Designing a Minibinder Against TusB

The target is the sulfurtransferase complex subunit TusB from a Candidatus Bathyarchaeota archaeon.

Target sequence: MDTLVLISRAHAETAFMLVKEIHREGSEVHMLFMGRGTHYLSKGDTLKELEFAKIYTFETEFDSPKEEIVAISYEDFVKLLEKCKRTFTWI

Starting binder sequence: GNLASKNIVIRYEKKGEEVLVFPSAEAQEIYGDFLLEVLESLKESGLKKSAKILKDRIKDMAKNGIEVVKDKDSDLLKAYEKLLKKVN

Predicted structure:
Amino acid sequence: MDTLVLISRAHAETAFMLVKEIHREGSEVHMLFMGRGTHYLSKGDTLKELEFAKIYTFETEFDSPKEEIVAISYEDFVKLLEKCKRTFTWI
Amino acid sequence: GNLASKNIVIRYEKKGEEVLVFPSAEAQEIYGDFLLEVLESLKESGLKKSAKILKDRIKDMAKNGIEVVKDKDSDLLKAYEKLLKKVN
């Protein structure tokens, strides 16, 4: 099962705890960082903590594409919504 | 801080039974407005299939939200009703 988690708030520690539990359940985790949440993508410790997840950001919001971060379009976002049976948001 | 602004939205997708729970009307309105922005961008880009998929998803989210929050939270109910009207 695939789960989408949107992170758009600057403080998301509760979300990271939940994401780890979702992963332990056997769900494939997709995390989309947007808005004020994108600051996490510059933090290597955070990316290492979440290395089990597929990490996304919108191509217009993050200027430093690391190989572990997938830049996506709005069309790709819709494909993620279709693929993922659950969506959680931290707005 | 304001705990209402650090939402956990749990959605279990079942055919016709997907439920979104937002802790506040502001959180729902922010997410709804974001989805409508994506929808308009897809329409402007001529991506009709993706736009239709998203439009249907927004309608389903709003309809399911109305059913869950009616009689429980009038502010959330209004927010879902506004989203349903905007998406049409």

Every structure and binding outcome discussed here is a computational prediction rather than a measurement.

Take the starting binder as the parent sequence, the one to beat. Is it worth changing valine 38 to glutamate, in its first helix?

Result: Probably not; binding is predicted to fall sharply. Val38 rests against the target's Tyr74 and Phe77, and the mutant cannot be placed reliably on the target. Burying a charge against those aromatic rings is probably too costly.

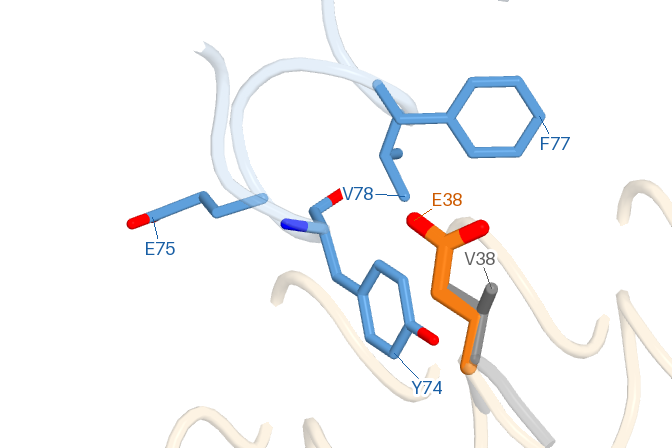
Valine 38 to glutamate, overlaid on the earlier pose, with the old side chain gray, the new one orange, and target residues, including Tyr74 and Phe77, blue. Here and below, any dashes link polar atoms that lie close in one sampled model; some don't hold up in repeat predictions, and the text doesn't count them.

Does changing tyrosine 31 to aspartate, in the same helix, make a better or a worse binder?

Result: A worse binder, by prediction. Tyr31 lies against the target's Thr89 and Ile91, whereas aspartate hydrogen-bonds to the target's Ser8. The binder shifts, and its Ile30, Phe34 and Leu54 lose hydrophobic contacts, which the new bond apparently cannot repay.

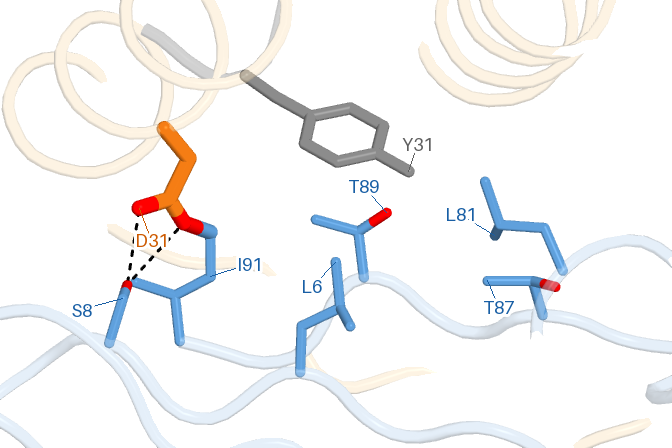
Tyrosine 31 to aspartate, near the target's Ser8, Thr89 and Ile91.

Is changing the binder's valine 38 to threonine an upgrade or a downgrade?

Result: A large predicted downgrade. The fit against the target's Tyr74 and Phe77 gives way to an uncertain placement. Threonine nearly matches valine in shape but swaps a methyl for a hydroxyl, so polarity is the likely problem, as with glutamate.

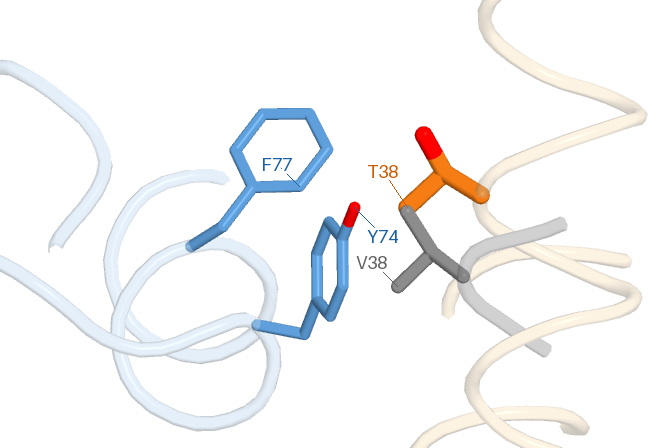
Valine 38 to threonine, beside the target's Tyr74 and Phe77.

If you change leucine 54 to phenylalanine, in the binder's second helix, what do you anticipate?

Result: A decline in predicted binding. Leu54 touches the target's Val78. Phenylalanine reaches Leu81 as well, but the binder's neighboring Ile53 loses the target's Val78 and Glu82, suggesting that the ring crowds a snug site.

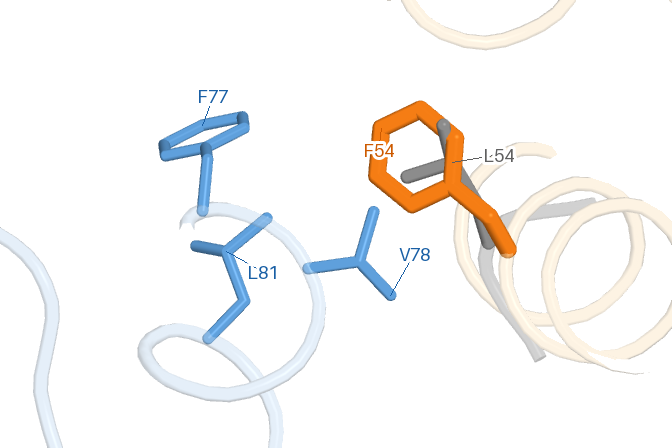
Leucine 54 to phenylalanine, with the target's Phe77, Val78 and Leu81.

Does changing leucine 54 to arginine strengthen the binder's hold?

Result: No, modelled binding gets far weaker. No dependable complex emerges, probably because a long, charged side chain now faces the target's nonpolar Val78, where leucine sat.

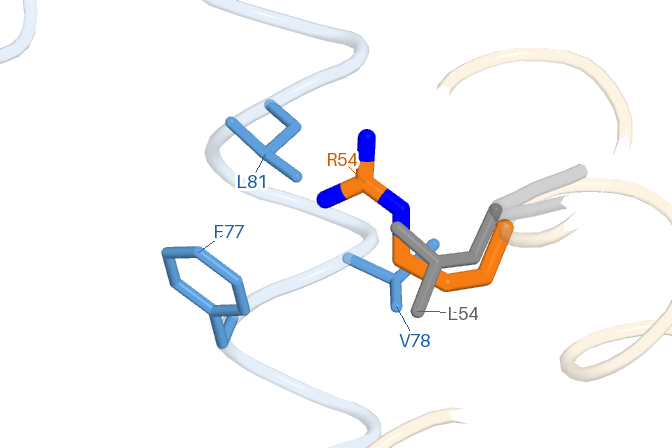
Leucine 54 to arginine, overlaid on the earlier pose by the target's Phe77, Val78 and Leu81.

True or false: after changing arginine 11 to valine, in a loop, the binder no longer binds as well as the parent sequence.

Result: False; it is predicted to bind better. Arg11 leans on the target's Thr87, while Val11 makes a backbone hydrogen bond to the target's Arg86 as the binder repositions. Valine favors an extended backbone, which may suit pairing with this target strand. This mutant becomes the parent sequence.

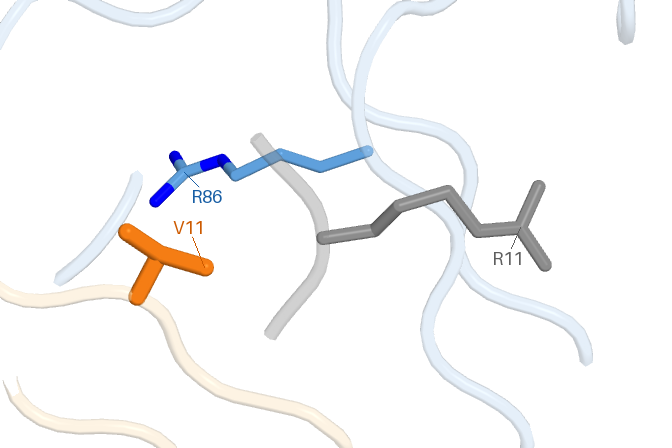
Arginine 11 to valine by the target's Arg86, with the old binder overlaid on the new pose.

With Val11 in the binder, is changing valine 38 to glutamate worth it?

Result: Probably not; a steep fall in binding is again predicted. Val38 still touches the target's Tyr74 in the parent sequence, and glutamate again leaves the docking uncertain. The loop change evidently cannot offset a charge here.

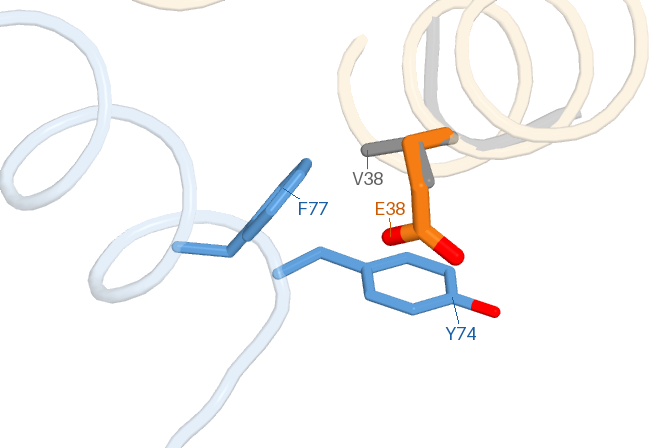
Valine 38 to glutamate, overlaid on the parent sequence's pose near the target's Tyr74 and Phe77.

Does changing phenylalanine 34 to arginine, in the first helix, give a better or a worse binder?

Result: A far worse binder, as computed. Phe34 nestles among the target's Met34, Phe58 and Phe77. Arginine keeps the first two and forms a salt bridge with the target's Glu61, but gives up Phe77. The binder shifts, its Ser50 meeting the target's Val78 while its Leu42 and Leu54 lose contacts. A salt bridge seems a poor substitute for a ring in this hydrophobic pocket.

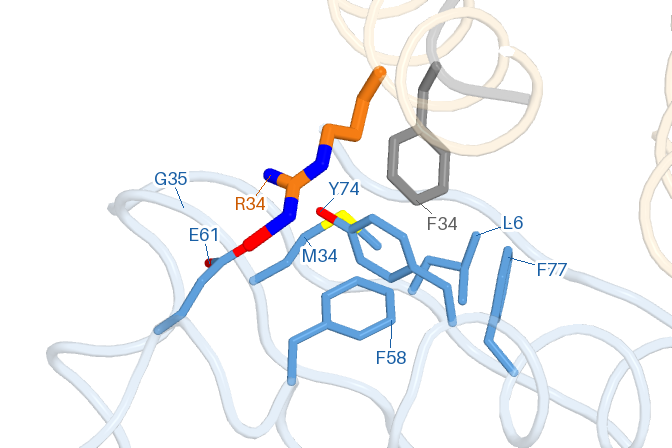
Phenylalanine 34 to arginine, among the target's Met34, Phe58, Glu61 and Phe77.

Is changing arginine 57 to isoleucine, in the binder's second helix, an upgrade or a downgrade?

Result: A predicted upgrade. Arg57 touches the target's Leu81 and hydrogen-bonds to the backbone of Leu81 and Cys84. Isoleucine instead sits against Leu81 and Glu82, though the binder's Leu42 loses the target's Glu75. Compact nonpolar contact may be worth more here than hydrogen bonds from a flexible side chain. The change joins the parent sequence.

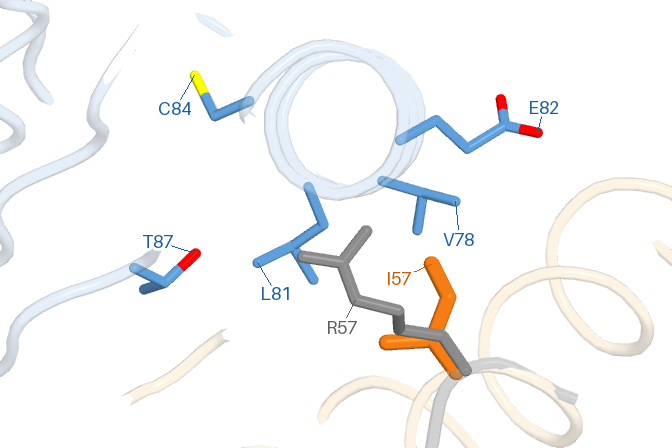
Arginine 57 to isoleucine, with the target's Leu81, Glu82 and Cys84.

What would you expect from changing lysine 6 to histidine, in the binder's opening loop?

Result: Essentially no change in predicted binding. Lys6 has no lasting partner, and histidine meets the target's Thr87, apparently to little effect. Lysine stays.

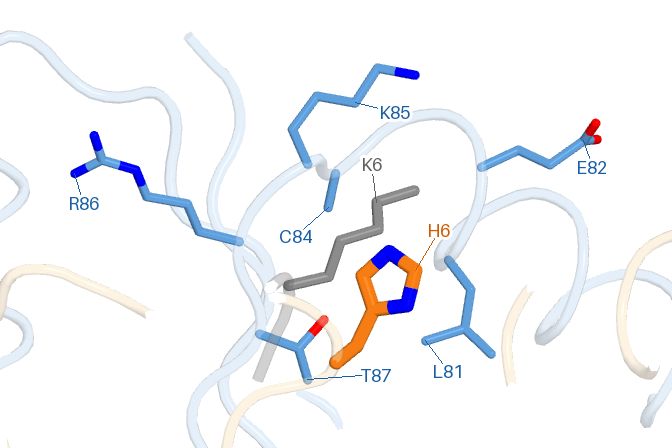
Lysine 6 to histidine, near the target's Arg86 and Thr87.

Does changing leucine 42 to tryptophan, in the first helix, tighten the binder's grip?

Result: No, predicted binding gets much weaker. Leu42 lies against the target's Tyr74, but the mutant finds no convincing bound position. Tryptophan is also hydrophobic, so its bulk is the likely obstacle.

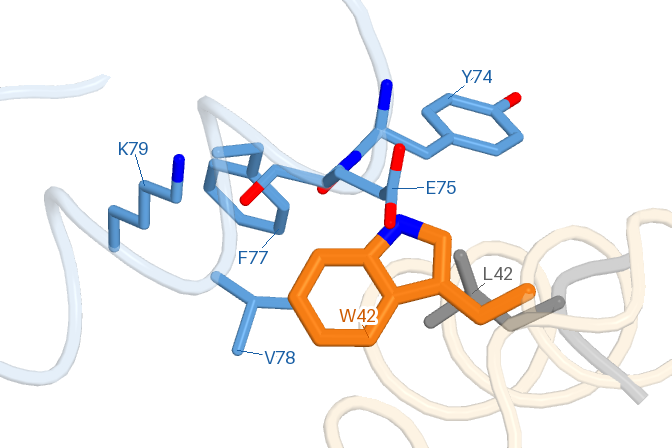
Leucine 42 to tryptophan, overlaid on the earlier pose near the target's Tyr74, Glu75 and Val78.

True or false: changing the binder's lysine 6 to glutamine leaves it binding less well than the parent sequence.

Result: False; it is expected to bind about as well. Unlike the unengaged lysine, glutamine hydrogen-bonds to the target's Thr14 and touches its Trp90. As with histidine, pinning down a mobile loop residue may cost what the contacts earn. The change is not kept.

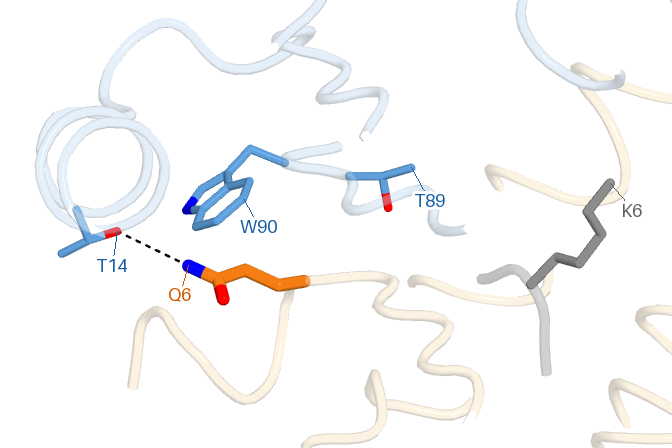
Lysine 6 to glutamine by the target's Thr14 and Trp90, with the old binder overlaid on the new pose.

Is it worth changing valine 21 to isoleucine, in a binder loop?

Result: Not for binding; no real change is expected. Neither side chain steadily engages the target, and although the binder's Leu42 regains the target's Glu75, valine stays.

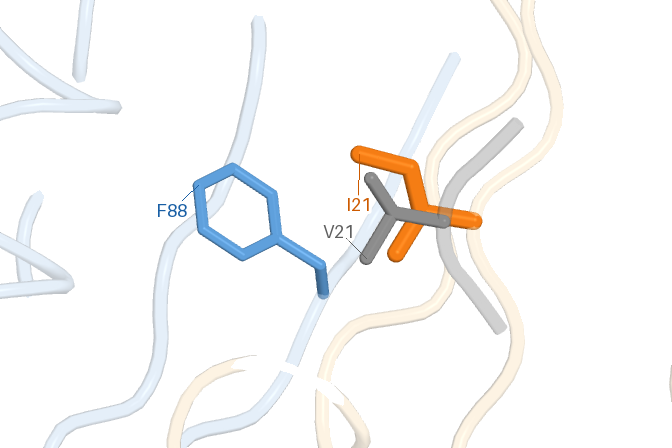
Valine 21 to isoleucine, with the target's Phe88.

Does changing leucine 47 to aspartate, in the loop between the two helices, make the binder better or worse?

Result: Better, the prediction says. Leu47 touches the target's Glu75. Aspartate puts a negative charge near that negative residue, and the binder's Ser50 loses its hydrogen bond to it. These contacts do not explain the gain, but the mutant becomes the parent sequence.

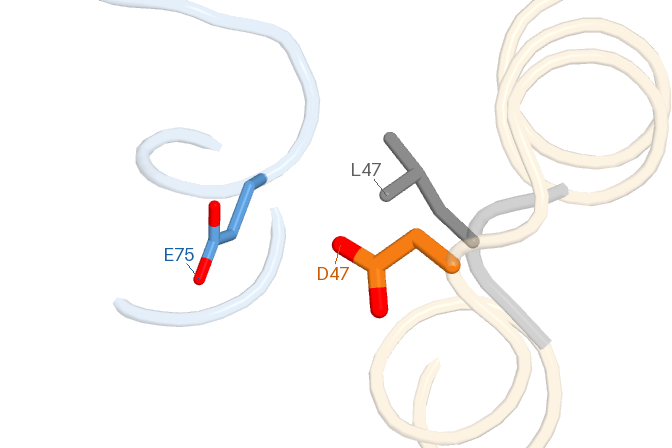
Leucine 47 to aspartate, beside the target's Glu75.

Is changing serine 50 to tryptophan, in the binder's second helix, an upgrade or a downgrade?

Result: Neither; a sideways move is predicted. Ser50 only grazes the target's Glu75 and Val78, while tryptophan covers both, plus Lys79 and Glu82. The binder shifts, gaining contacts through its Glu37 and Leu42 but losing others through Ile8 and Ile53. These plausibly cancel, and serine stays.

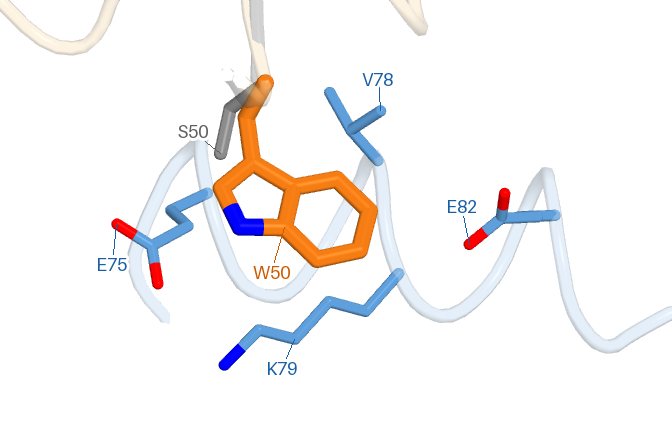
Serine 50 to tryptophan, with the target's Glu75, Val78, Lys79 and Glu82.

If you change isoleucine 8 to tryptophan, in the binder's opening loop, what happens to binding?

Result: Essentially nothing, by prediction. Ile8 already touches the target's Leu18 and Trp90. Tryptophan adds Ala15 and Phe88, and the binder's Ile10 also reaches Phe88. Isoleucine may already supply most of what this patch rewards, and it is retained.

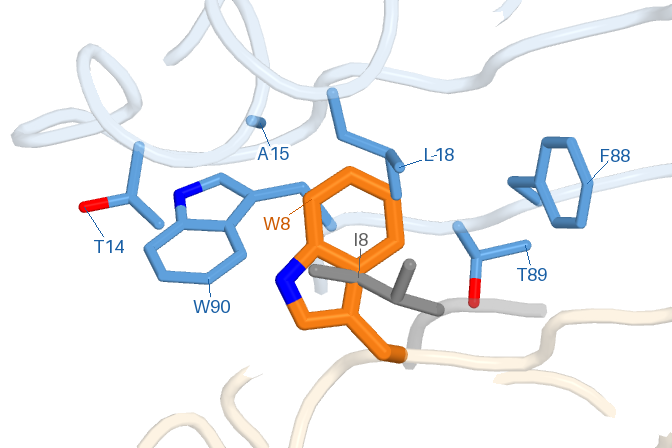
Isoleucine 8 to tryptophan, among the target's Ala15, Leu18, Phe88 and Trp90.

The best design combines arginine 11 to valine, arginine 57 to isoleucine and leucine 47 to aspartate. It is predicted to bind far better than the starting binder, with a confidently modelled interface.

Final binder sequence: GNLASKNIVIVYEKKGEEVLVFPSAEAQEIYGDFLLEVLESLKESGDKKSAKILKDIIKDMAKNGIEVVKDKDSDLLKAYEKLLKKVN

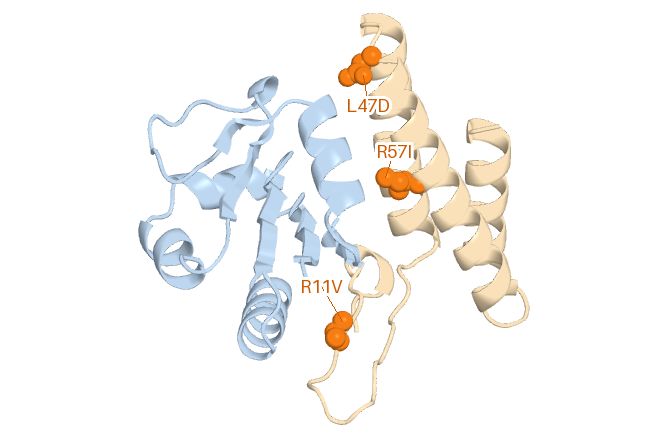
The final complex, with the target pale blue, the binder pale orange, and side chains that differ from the start as orange spheres.

So what does TusB want from a binder? The predictions favor a closely fitted, largely nonpolar core. The binder's first helix supplies aromatic Tyr31 against the target's Leu6, Thr89 and Ile91, and aromatic Phe34 against the target's Met34, Phe58 and Phe77. Its aliphatic Val38 and Leu42 meet the target's Tyr74. From the second helix, Ile53, Leu54 and Ile57 cover the target's Val78, Leu81 and Glu82. In the binder's loops, the predictions favor valine at 11 and, for unclear reasons, aspartate at 47.

They argue against charge at binder positions 31, 34, 38 and 54, against even a hydroxyl at 38, and against large rings at 42 and 54. Extra contacts at 6, 8 and 50 bring no predicted gain, so preserving the fit of the core appears to matter more than touching more of the target.